Target, a GPW/gp25 family protein from Eubacteriales: MAQEIKFPPRLDAAAGFAETDEAEQIRQSVRLILLTNVGERPMRPEFGSRIRQYLFEPMNETTRQLLKQEVVGALTRWEPRIRELEVETDTGGLRAGLLRLDIRYVVRATGAPDRLDVALSGEA

Starting design, a 64-residue minibinder: SEYEEFYEELLEKHHKKVEALEKEIEKSGPKSEKDYNQKLEALIEEFEKELSEFKKKLKKKKKQ

Predicted starting complex, target first:
């Protein structure tokens, strides 16, 4: 009871807990990279991505591929702990100014797949 | 945490190497996108090796 209250009792104490923390840190990093516009951080103006511009584009197959390339490029540059990136777009909200991305990747250290949903709005 | 502090330092070192690679390619003229991607992957592999070694140290400490 007291030991379990101090930390999650179901995790491997040495390996599983540390890797669980890393996976969450990666998800937070991926989210930060995609939600930060290039130029937004004065001390690191190249950090982030240029995906917000696609909120104003017709979402045909060419534009969809360019968006995927931008996402992959930004994540590859700024998050080196992942590989095998796959990006899918959800255009159902584009008329309302909403772009949704399904980001899938493999954590390099463990080979474990993970995924993240990211939503952007043109109102910001 | 000890992991986050190490990661931040390692990531900064990694980004400096990536910036140097990009400046080198810009000055020499890009031979191809493939050449950039190959060199970037090598830097990532170096990064992952250093991170893996540090994580092994942390696992040994936690088992004590």
């Amino acid at each position: 009871m007291a030991q379990e209250i101090k930390f999650p009792p179901r995790l491997d104490a040495a390996a599983g807990f540390a890797e669980t923390d890393e996976a969450e840190q990666i998800r937070q990093s991926v989210r930060l990279i995609l939600l930060t516009n290039v130029g937004e951080r004065p001390m690191r103006p190249e950090f982030g991505s240029r995906i917000r511009q696609y909120l104003f584009e017709p979402m045909n197959e060419t534009t969809r591929q360019l968006l995927k390339q931008e996402v992959v490029g930004a994540l590859t540059r700024w998050e080196p702990r992942i590989r095998e990136l796959e990006v899918e777009t959800d255009t159902g909200g584009l008329r309302a100014g909403l772009l949704r991305l399904d980001i899938r990747y493999v954590v390099r250290a463990t080979g474990a797949p993970d995924r993240l949903d990211v939503a952007l709005s043109g109102e910001a | 945490s000890e992991y986050e502090e190490f990661y931040e330092e390692l990531l900064e070192k990694h980004h400096k190497k990536v910036e140097a690679l990009e400046k080198e390619i810009e000055k020499s003229g890009p031979k191809s996108e493939k050449d950039y991607n190959q060199k970037l992957e090598a830097l990532i592999e170096e990064f992952e090796k250093e991170l893996s070694e540090f994580k092994k140290k942390l696992k040994k400490k936690k088992k004590q």

The site centres on the target's W78 and P80, which offer nonpolar surface among the charged side chains of R44, R77, R81 and R108. The binder meets it with two helices. From helix 1, Y7 hydrogen-bonds to target R81, L11 and H14 rest on P80, and H15 lies against W78. From helix 2, I44 and F47 also cover target P80, while E41 pairs with R108.

All structures and effects on binding here are computed rather than measured, and may be mistaken. Every change is made in the binder, on the running best, which at first is the starting design.

Round 1 changes Y to F at position 7, E to Y at position 48 and K to Y at position 63. Predicted affinity falls sharply. The variant cannot be placed reliably on the target, so its contacts are unknown. Phenylalanine lacks the hydroxyl that Y7 probably uses to bond to target R81, and tyrosine adds bulk where E48 meets target R108; K63 has no lasting contact to lose. No single change can be blamed.

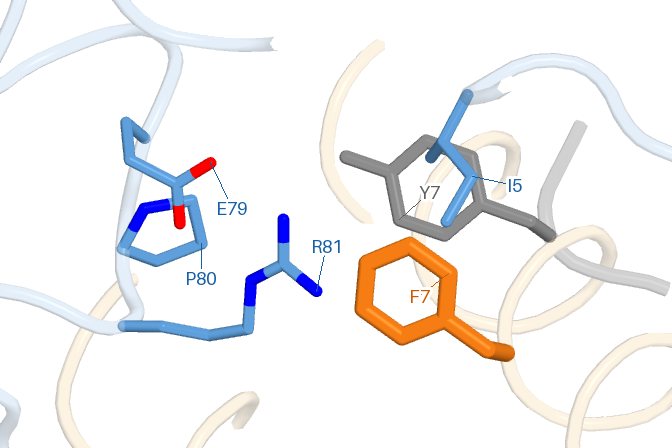
Y to F at position 7 near target E79, P80 and R81, with the old side chain gray, the new one orange and target residues blue. Throughout, dashed lines are the polar contacts of just the one model drawn; the description keeps to bonds found in a majority of the models.

Round 2 changes L to M at position 11, H to Q at position 15 and I to A at position 44. Predicted affinity rises, and all three enter the running best. The binder shifts, and M11 reaches target F7 and W78 as well as P80. Q15 keeps the histidine's contact with target W78 and adds hydrogen bonds to R77, including its backbone. A44 stays on target P80 but leaves R108. Elsewhere, binder H14 and V18 pick up target R77, while binder Y3 loses its hydrogen bonds. A closer fit around R77 and W78 may explain the gain, though the changes are not tested separately.

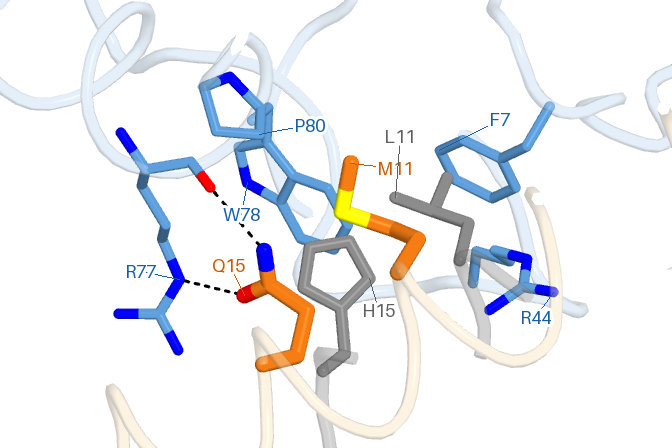
H to Q at position 15 and L to M at position 11, with target F7, R44, R77, W78 and P80.

Round 3, A to W at position 44, brings a large fall in predicted affinity. No dependable model of the complex emerges. The alanine sits directly against target P80, so there is probably too little room for an indole ring.

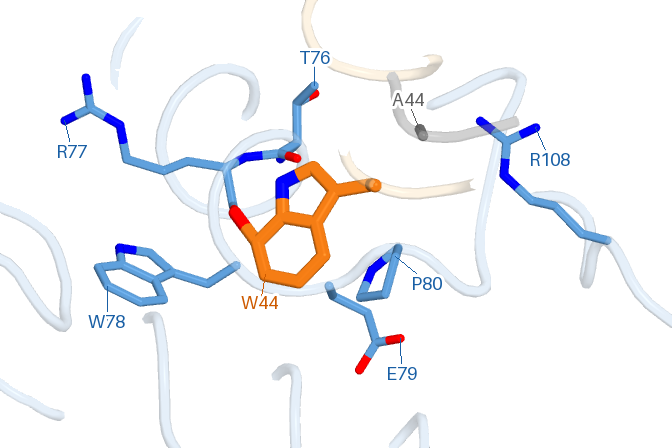
A to W at position 44, with target T76 through P80 and R108.

Round 4 combines E to W at position 4, Q to E at position 15 and A to Y at position 44, and predicted affinity falls steeply. The binder's placement is again uncertain. Tryptophan cannot keep E4's salt bridge to target R10, glutamate lacks the amide donor that Q15 offers target R77, and tyrosine puts another large ring by target P80. Round 3 suggests that the ring could be enough, but the effects cannot be separated here.

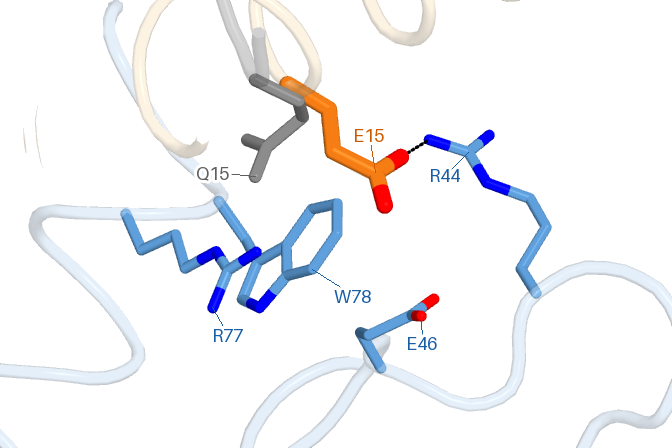
Q to E at position 15, with target R44, E46, R77 and W78.

In round 5 the change is E to F at position 8, and predicted affinity falls a long way. E8 touches target F7 and forms a salt bridge with R44; the new ring lies against the target's F7, R44 and F47. The binder moves, however, taking M11 off target P80 and breaking the bonds from H14 and Q15 to the backbone of target R77. Extra packing at the edge seems to come at the expense of the centre.

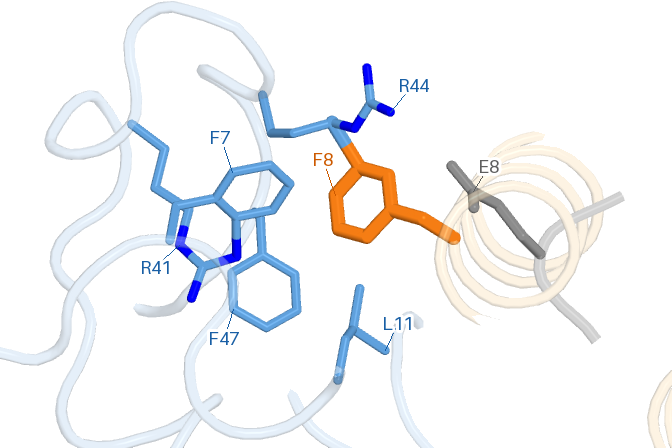
E to F at position 8, with target F7, L11, R41, R44 and F47.

Round 6 changes E to V at position 48. Predicted affinity rises, making this the running best. The glutamate lies against target R108 and A109, but also close to the negative charge of target E22. Valine keeps that packing and adds target R81. It probably helps by removing the repulsion and fitting a compact nonpolar group against the arginines' hydrocarbon stems. The gain comes even though binder E12 loses its salt bridge to target R44, and binder H14 and V18 let go of target R77.

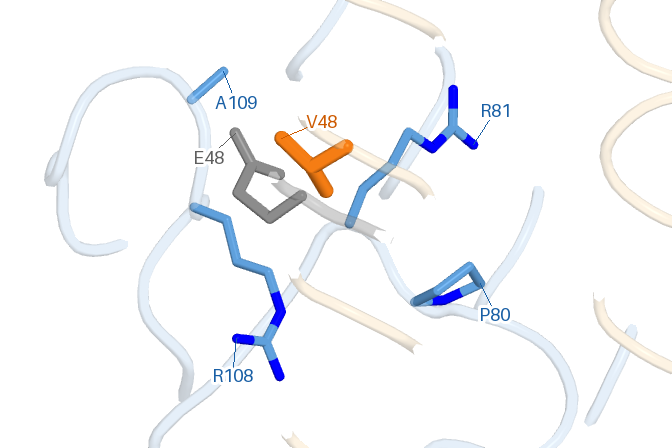
E to V at position 48, with target P80, R81, R108 and A109.

Round 7, E to A at position 8, leaves predicted affinity about level, and the running best keeps E8. In this design the glutamate only grazes target R44, and alanine makes no lasting contact, so there appears to be little to lose.

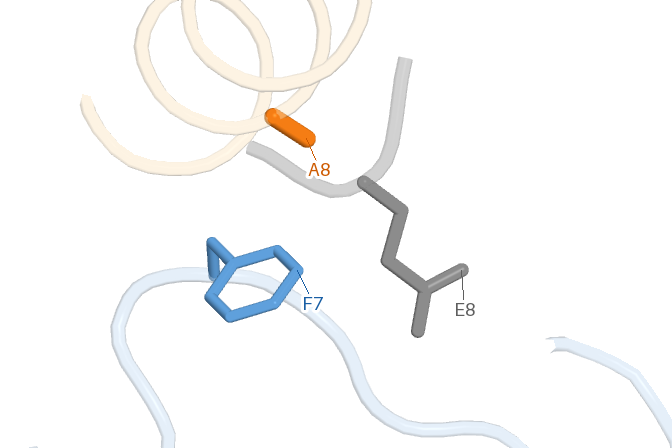
E to A at position 8, with target F7.

With F to I at position 47 in round 8, predicted affinity falls. The binder's F47 spans target P80 and R81, whereas isoleucine reaches only P80. As the binder resettles, its Y3 gains contacts with target E22 and Q25, but V48 leaves target R81, L40 leaves target T76, and E19 loses its salt bridge to target R77. The broad ring may help to seat helix 2.

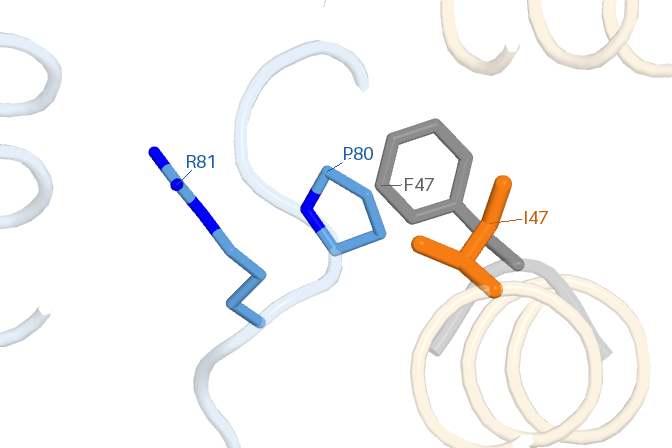
F to I at position 47, with target P80 and R81.

Round 9 changes E to N at position 4, and predicted affinity is essentially unchanged. Neither side chain holds a contact with the target. The binder shifts and its E12 regains a salt bridge to target R44, without evident benefit, so the running best stands.

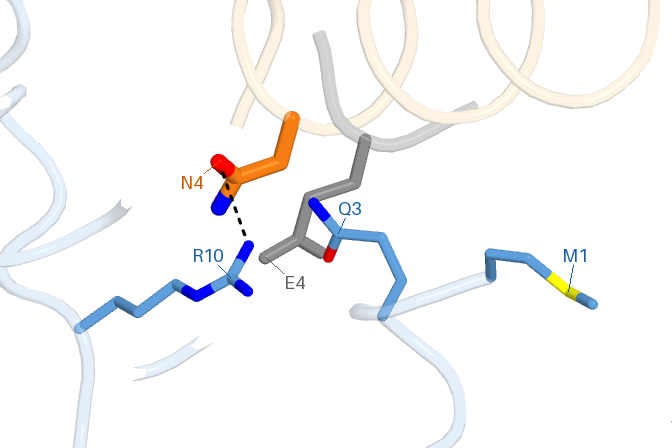
E to N at position 4, with target M1, Q3 and R10.

Round 10 tries H to M at position 14. Predicted affinity falls heavily, and no trustworthy bound arrangement is found. H14 rests on target P80, and its flat, polar ring may suit that spot better than a flexible chain. That contact alone does not explain so large a loss.

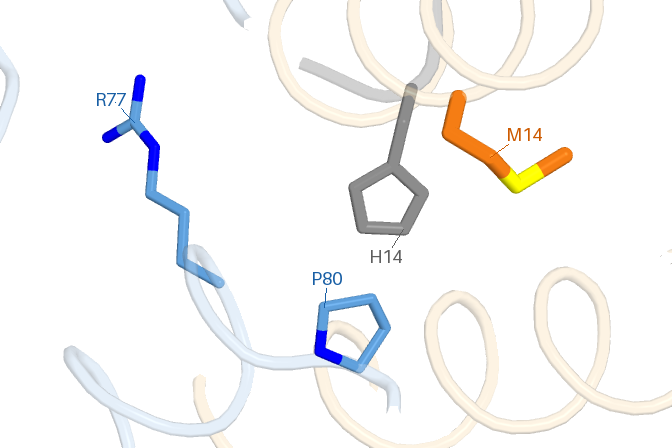
H to M at position 14, with target R77 and P80.

Round 11 changes Y to H at position 3, V to I at position 48 and L to F at position 58. The result is a sharp fall in predicted affinity. Y3 lies on target F17, whereas H3 only brushes target A13, and F58 now meets F17 instead. I48 keeps target R81 and R108 but loses A109. The binder also moves, pulling M11 off target W78 and breaking Q15's hydrogen bonds to target R77. These central losses may account for the fall, but which change causes them is unclear.

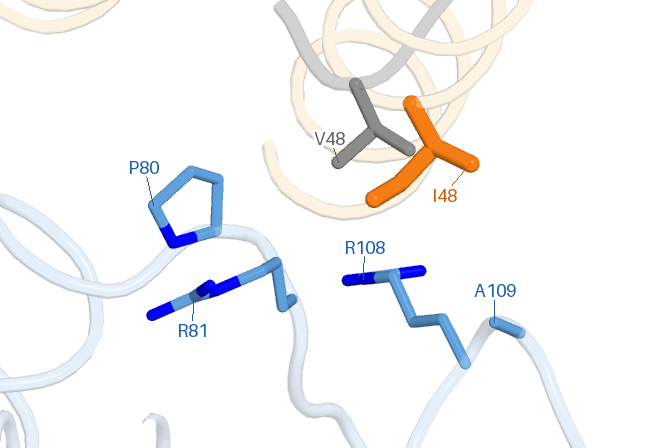
V to I at position 48, with target P80, R81, R108 and A109.

In round 12, after Q to F at position 15, predicted affinity falls. The ring contacts the target's R44, F47 and W78, but cannot make glutamine's hydrogen bonds to R77. In the shifted complex, binder E19 and E22 lose their salt bridges to that arginine and M11 leaves target W78. Binder H14 and V18 regain contact with R77, yet the gains apparently do not make up for the lost polar pairing.

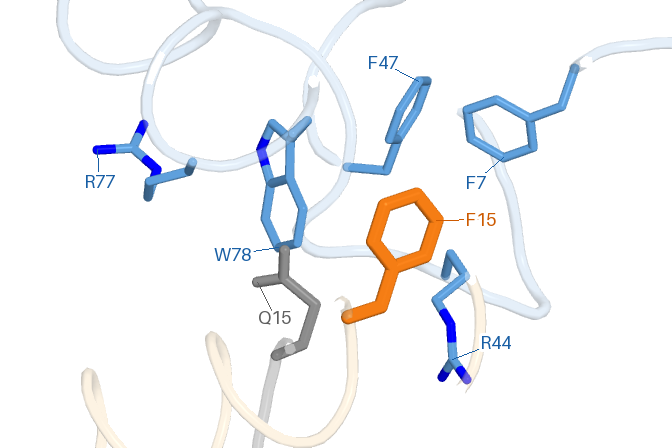
Q to F at position 15, with target F7, R44, F47, R77 and W78.

Round 13 changes E to D at position 41. Predicted affinity holds steady, and the change is not carried forward. Both acids form the salt bridge with target R108, which suggests that this pairing tolerates a shorter side chain.

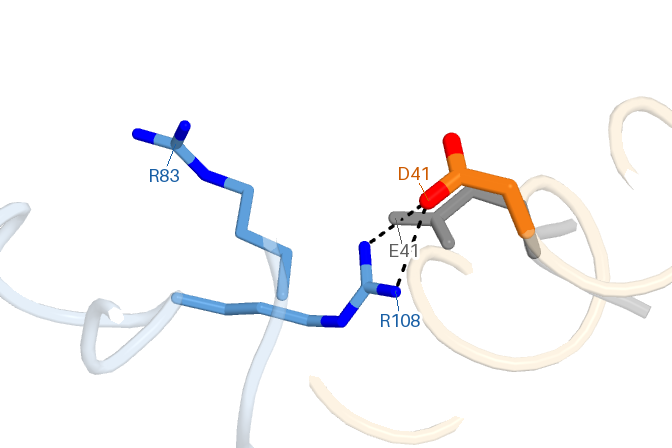
E to D at position 41, with target R83 and R108.

Round 14, P to K at position 30, makes no appreciable difference to predicted affinity. This position is in the binder's loop, where neither residue engages the target. A salt bridge appears between binder E8 and target R44, but the running best remains the same.

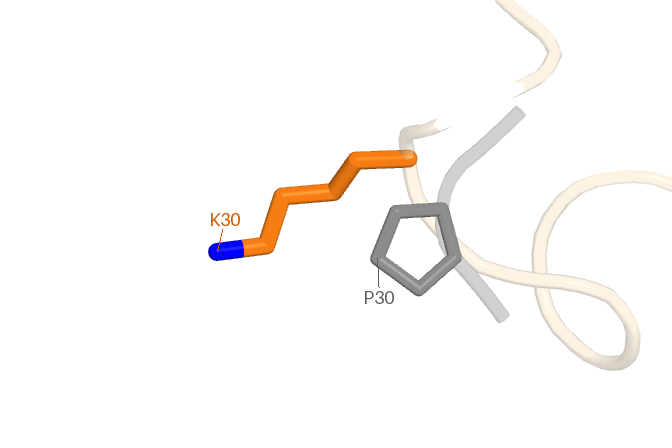
P to K at position 30, with the old binder laid onto the new pose and no target residue near enough to draw.

Round 15 changes Q to M at position 15, and predicted affinity falls. Methionine is similar in size and still lies against target W78, but the hydrogen bonds from this position to R77 are gone. The binder shifts, and its E19 loses the salt bridge to R77 while its H14 and V18 regain contact there. Together with round 12, this suggests that the amide supplies something nonpolar packing does not replace.

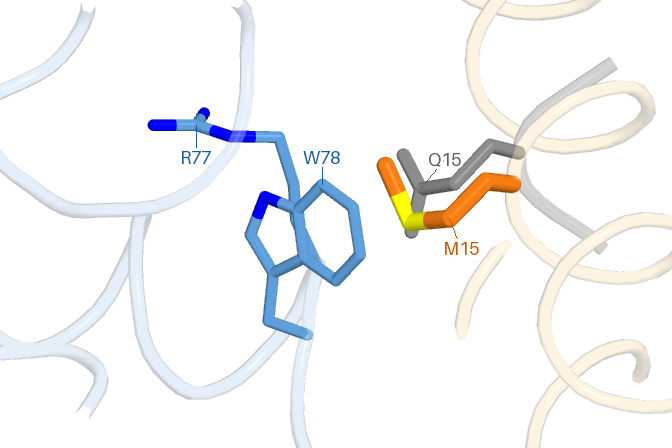
Q to M at position 15, with target R77 and W78.

With E to S at position 8 in round 16, predicted affinity stays about where it is, and the running best is retained. Serine gives up a glancing contact with target R44, which pairs with binder E12 instead. As with alanine, a small side chain seems harmless here.

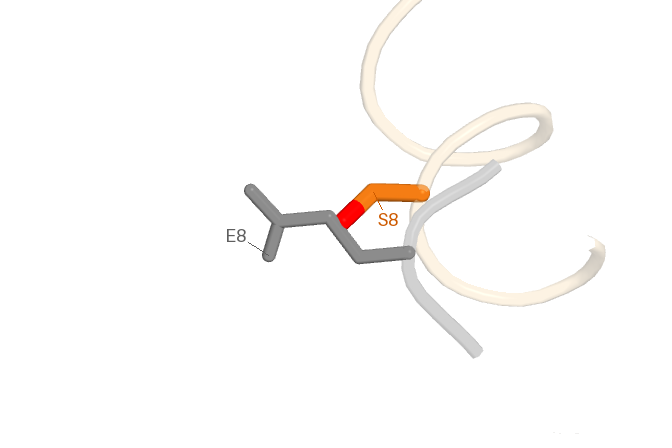
E to S at position 8, with no target residue near enough to draw.

The best design overall is the one from round 6: SEYEEFYEELMEKHQKKVEALEKEIEKSGPKSEKDYNQKLEALAEEFVKELSEFKKKLKKKKKQ

It carries L to M at position 11, H to Q at position 15, I to A at position 44 and E to V at position 48. Its predicted affinity is far above that of the starting design, and its interface is modelled with confidence.

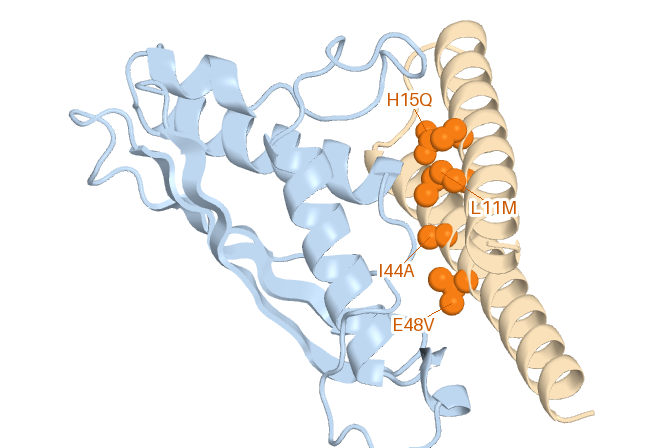
The whole final complex, with the target pale blue, the binder pale orange and the side chains that differ from the start as orange spheres.

Against this target, the predictions favor a binder that covers W78 and P80 closely and gives the surrounding arginines polar partners. On helix 1, that means M11 across target W78 and P80, the H14 ring on P80, and an amide at position 15 bonded to target R77, supported by binder E19 and E22. Binder Y7 bonds to target R81, though it is never tested alone. On helix 2, the favored residues are a small one at position 44, an aromatic ring at 47 over target P80 and R81, a compact nonpolar one at 48, and either acid at 41 facing target R108.

The predictions argue against large rings at binder positions 8 and 44, methionine at 14, nonpolar replacements at 15, isoleucine at 47, and a negative charge at 48 near target E22. Small residues at 8, asparagine at 4 and lysine at 30 are tolerated, and the salt bridges to target R44 that sometimes accompany them bring no clear predicted gain.